Designing a minibinder against HilC

The binder covers a patch of beta strands on HilC, a transcriptional regulator of type III secretion in Enterobacteriaceae. This surface mixes exposed backbone, hydrophobic side chains and charged residues.

Target sequence: MSSSLKANISDAKNNIEPERVLLKNMYITNITLIKLNKGGVVIKSSDNRTIECFGESLILLDKNQVLSFSFINVNEHLEFKIIDISHAAIKKILDALIFINGNLSIDSIDAKDEGPSDRMFCTPLRPGMNEAFDNLYQRLKETSMFERDCFSYCKDKTDISHQEFTLMFLLYPFSYYKEGFNILARAIKSSLREKTYNMIINEPSKAWCLDDVASKLYMSRSSFKRKLATEGTSFSKIYLDVRMSIAARLLRTGDYNISQIAEICGYNRPSYFIATFKKYKKYFQITPYN

Starting minibinder, 91 residues: MPEYEKAYVVRIEYSPGNPKPSVVIVAAESPEEAERIAIESFDGGVSLKIEKVEVYEVEDPESLNEAIDEAAEGLSPRARRILKKVAGEFL

At the start, the binder's second strand pairs with the backbone of target L22 and K24, while its third helix lies across neighboring strands. All structures and outcomes here are computed predictions, and none has been tested by experiment. Each variant is compared with the reference, meaning the best design so far.

1. Problem: What does K85R do in the binder's third helix? Solution: Predicted binding is much weaker. The lysine only grazes target L78, E79 and F80, and with arginine the binder cannot be placed reliably. Arginine keeps the positive charge on a broader tip, but such light contacts do not explain so large a loss.

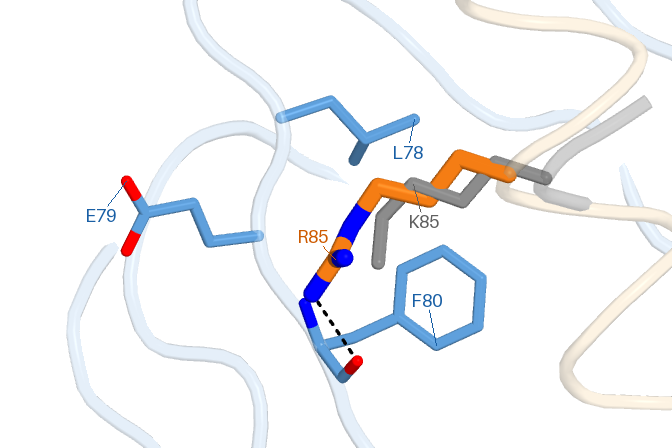
K85R near target L78, E79 and F80, with the old side chain gray, the new one orange and target residues blue. Throughout, dashed lines are the polar contacts of just the one model drawn; the discussion ignores those that don't recur across predictions.

2. Problem: How does I82L, in the same helix, fare? Solution: It ranks better and becomes the reference. Isoleucine hardly reaches target V21, N73 and L78, whereas leucine rests against all three. Leucine branches farther from the backbone, which probably suits both this patch and the helix. The binder shifts, and its K85 gains a hydrogen bond to the backbone of target L78. Meanwhile S76 loses its bond to target E17, and V86 loses contact with target L23.

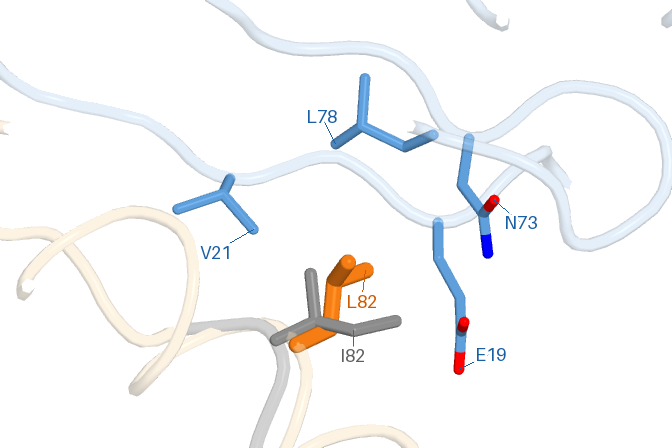
Binder I82L beside target E19, V21, N73 and L78.

3. Problem: What follows from the loop mutations E3M, D60M and L91M? Solution: The result is a large predicted loss. Binder E3 forms a salt bridge with target R193, while M3 lies against target Y27 in a different binding arrangement. Position 60 has no lasting contact either way, and position 91 loses its faint touch on target M26. Removing the charge pair may matter, but no mutation is tested alone.

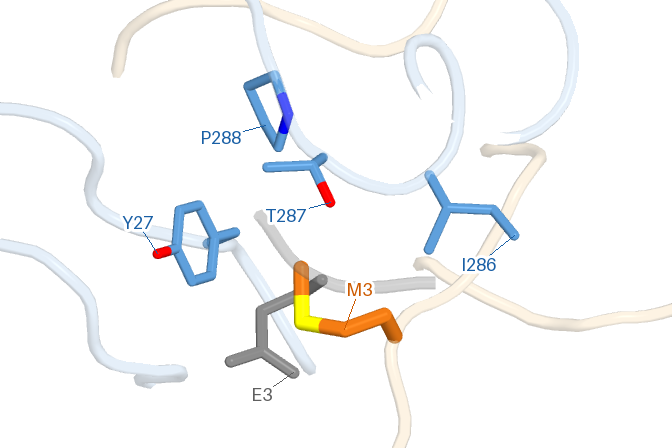
E3M with target Y27, I286, T287 and P288, the old binder overlaid on the new pose.

4. Problem: What happens with M1Q at the binder's N terminus, plus V86Y and F90V in the third helix? Solution: This variant ranks far worse. In the reference, M1 touches target R193 and Y289, V86 meets target V21, F71 and F80, and F90 sits against target L23, F69, F71 and I82. The variant has no dependable placement. Enlarging one hydrophobic contact and shrinking another could spoil the fit, and M1Q may also contribute.

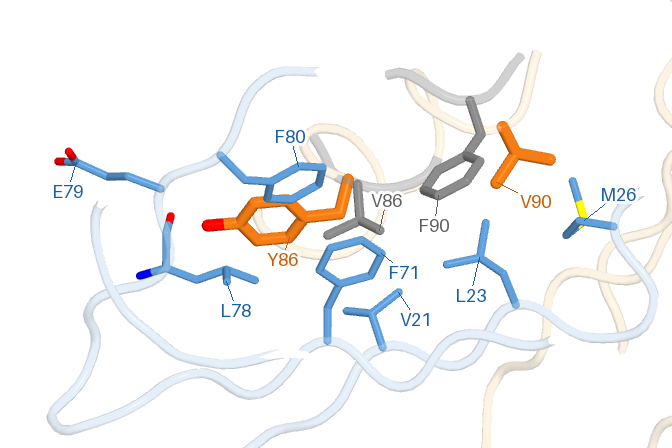
F90V and V86Y overlaid on the earlier pose, near target V21, L23, M26, F71 and F80.

5. Problem: What does V86Y do alone? Solution: Predicted binding is again much weaker, so this mutation is enough for a large loss. Valine fits against target V21, F71 and F80, while tyrosine leaves the complex uncertain. Its large ring and polar hydroxyl probably fit poorly in a space suited to a small hydrophobic group.

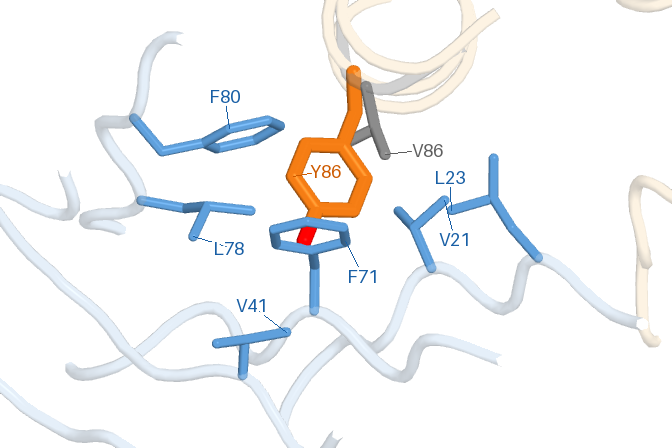
V86Y overlaid on the earlier pose, among target V21, L23, V41, F71, L78 and F80.

6. Problem: How does the third helix respond to F90Q? Solution: It suffers a large predicted loss. Phenylalanine nestles among target L23, F69, F71 and I82, and no convincing complex emerges with glutamine. A polar amide is presumably a poor substitute for an aromatic ring in such oily surroundings.

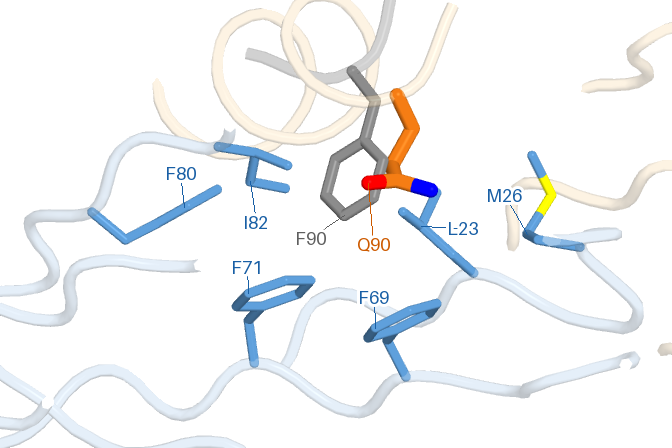
F90Q among target L23, M26, F69, F71, F80 and I82.

7. Problem: Where does V86I rank? Solution: It ranks far worse. Isoleucine keeps valine's partners, target V21, F71 and F80, and adds target L23, but the binder adopts a different pose. Together with V86Y, this suggests that the site tolerates little extra bulk, even a single carbon. Touching more residues need not mean fitting better.

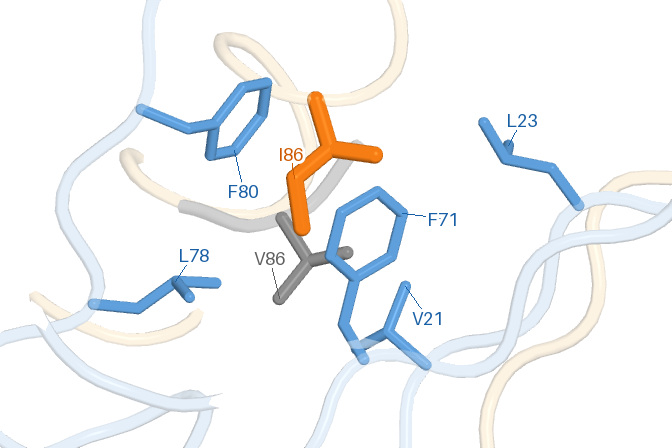
V86I with target V21, L23, F71, L78 and F80.

8. Problem: What is the effect of E5Y in the binder's opening loop? Solution: Predicted binding is stronger, and the mutation joins I82L in the reference. Glutamate only brushes target N25, whereas tyrosine settles against target Y27 as the binder shifts. Contact between the two aromatic side chains plausibly supplies the gain.

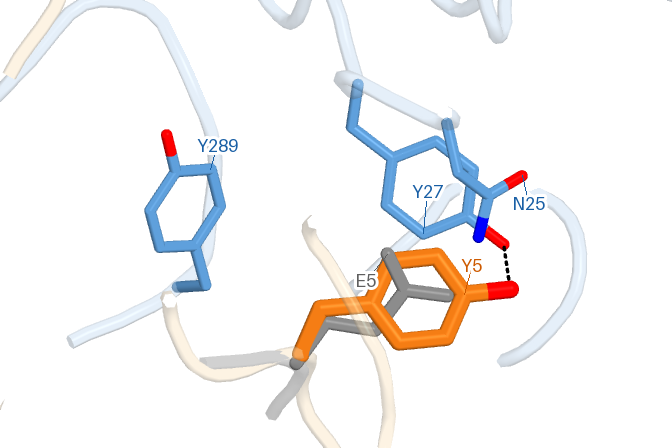
E5Y near target N25, Y27 and Y289, the old binder overlaid on the new pose.

9. Problem: What does E62Y do in the second helix? Solution: The ranking is essentially unchanged, and the reference stays. Although the binder shifts, neither side chain holds a steady contact with the target. The new ring seems to have no partner here.

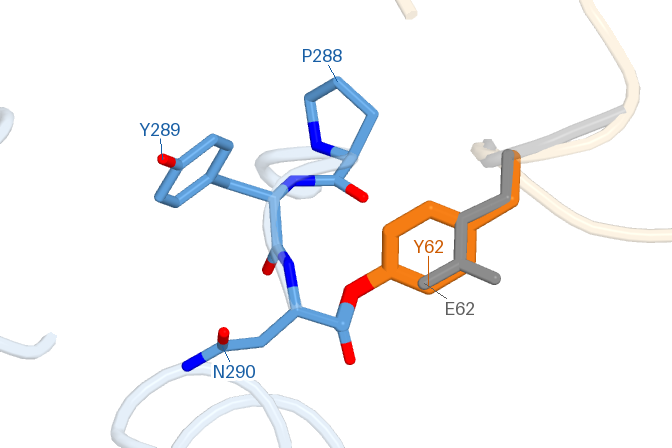
E62Y with target P288, Y289 and N290, the old binder overlaid on the new pose.

10. Problem: How do the loop mutations Y5L, G17D and N18S fare together? Solution: They bring a predicted gain, and all three enter the reference. Leucine touches target Y27 more lightly than tyrosine does, and positions 17 and 18 make no stable contact before or after. As the binder shifts, its I37 and A38 gain backbone hydrogen bonds to target K24, I37 leans against that lysine, and S41 loses contact with it. This rearrangement may explain the gain, but no single mutation can take the credit.

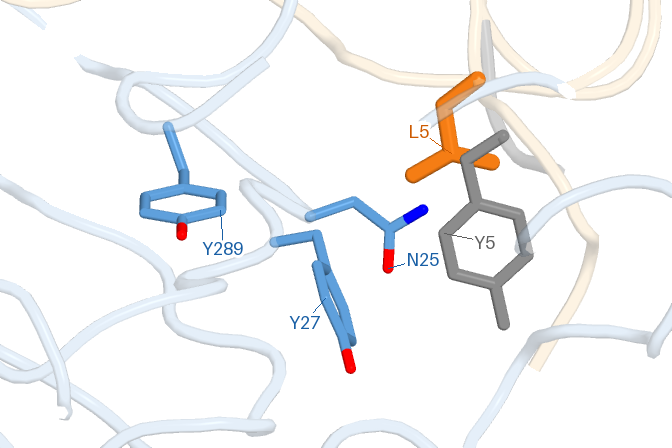
Y5L beside target N25, Y27 and Y289.

11. Problem: What comes of E35L in the first helix? Solution: Predicted binding is much weaker. Glutamate has no lasting target contact, while leucine meets target L5 and V21 with the binder docked differently. The added hydrophobic surface may encourage a competing, poorer arrangement.

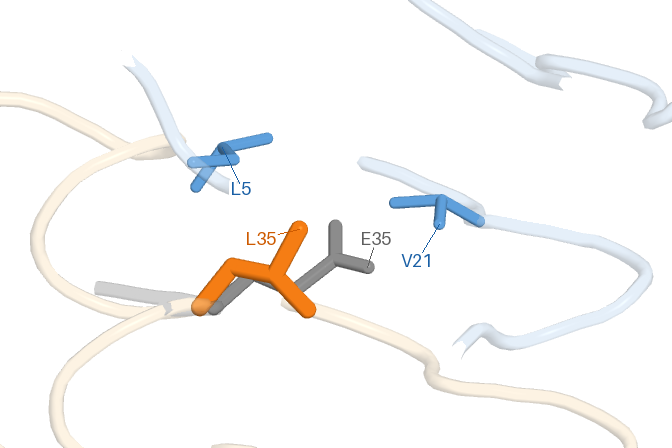
E35L with target L5 and V21, the old binder overlaid on the new pose.

12. Problem: What happens when V9I in the first strand accompanies K84R and K85R in the third helix? Solution: The combination ranks far worse. Positions 9 and 84 have no steady target contact in either design. Position 85 trades its hydrogen bond to the backbone of target L78 for contact with target F80. In the shifted pose, binder V26 meets target K24, but I37, A38 and E40 lose their backbone bonds to it. Losing those bonds is a plausible cause, though the responsible mutation is unclear.

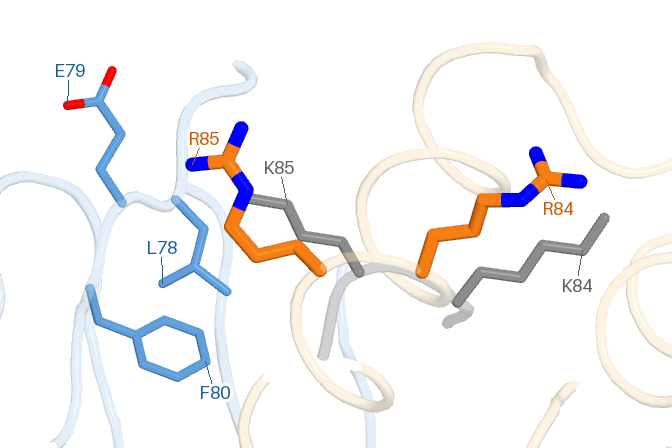
K85R and K84R with target L78, E79 and F80.

13. Problem: What do V24M in the second strand, I37R in the first helix and E40A in the following loop do together? Solution: They produce a large predicted loss. All three original residues engage target K24: V24 and I37 by packing, and I37 and E40 through backbone hydrogen bonds. V24 also touches target L22, and I37 target N25. The variant cannot be positioned with confidence. Putting arginine near a lysine while removing a negative charge may be unfavorable, but methionine's bulk could also matter.

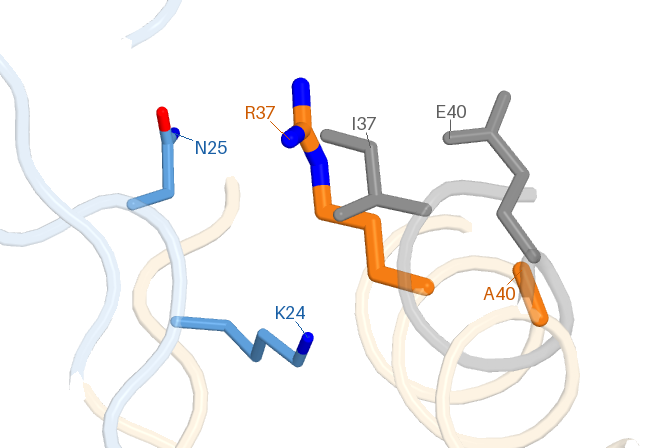
I37R and E40A near target K24 and N25.

14. Problem: How does K85R alone fare on the current reference? Solution: Predicted binding is about the same, and the mutation is not kept. Arginine preserves lysine's hydrogen bond to the backbone of target L78, although binder V86 loses contact with target L23. The contrast with variant 1 suggests that this swap depends on the surrounding design. It also shows that K85R alone does not reproduce the loss in variant 12.

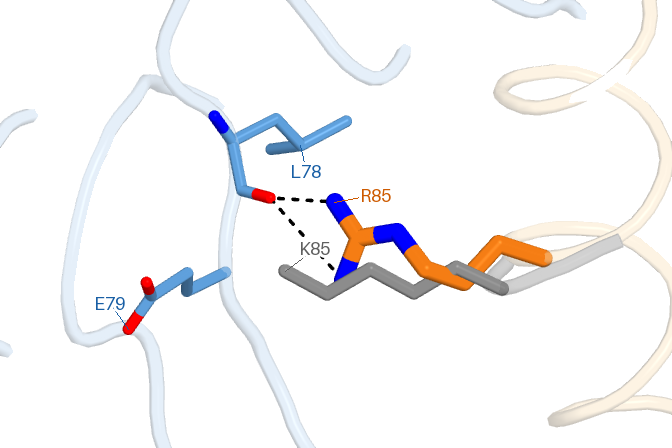
K85R beside target L78 and E79.

The best design is variant 10, carrying E5L, G17D, N18S and I82L relative to the start. It ranks far better than the starting binder, and its interface is predicted with confidence.

Final sequence: MPEYLKAYVVRIEYSPDSPKPSVVIVAAESPEEAERIAIESFDGGVSLKIEKVEVYEVEDPESLNEAIDEAAEGLSPRARRLLKKVAGEFL

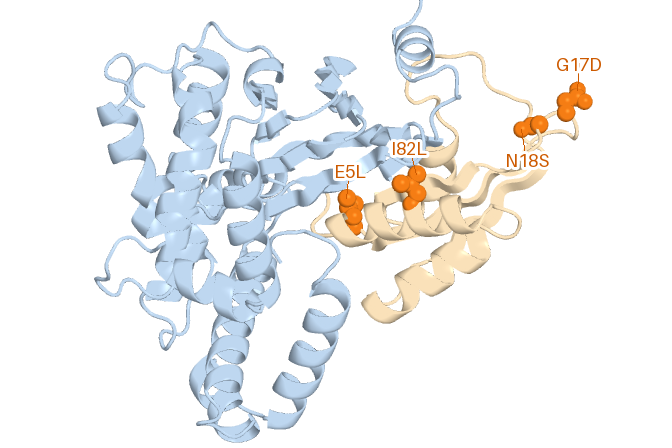
The final complex, with the target pale blue, the binder pale orange and side chains that differ from the start as orange spheres.

The predictions favor a binder that combines strand pairing with a closely fitted hydrophobic helix face. Binder I25 and A27 pair with the backbone around target L22 and K24. On the third helix, the preferred side chains are leucine at 82, compact valine at 86 and aromatic phenylalanine at 90, which together cover target V21, L23, F69, F71, L78 and F80. Polar contacts border this face: binder R78 forms salt bridges with target E19 and E76, K85 bonds to the backbone of target L78, and E89 bonds to target Y137.

Target K24 is another focus, held by binder V24 and the backbones of I37, A38 and E40. Nearby, binder F42 spreads its ring across target residues including L22, K24, V42 and F69. The predictions favor preserving this cluster and avoiding extra bulk at 86, a polar replacement at 90 or leucine at 35. Even a conservative swap such as K85R is best judged afresh in each design.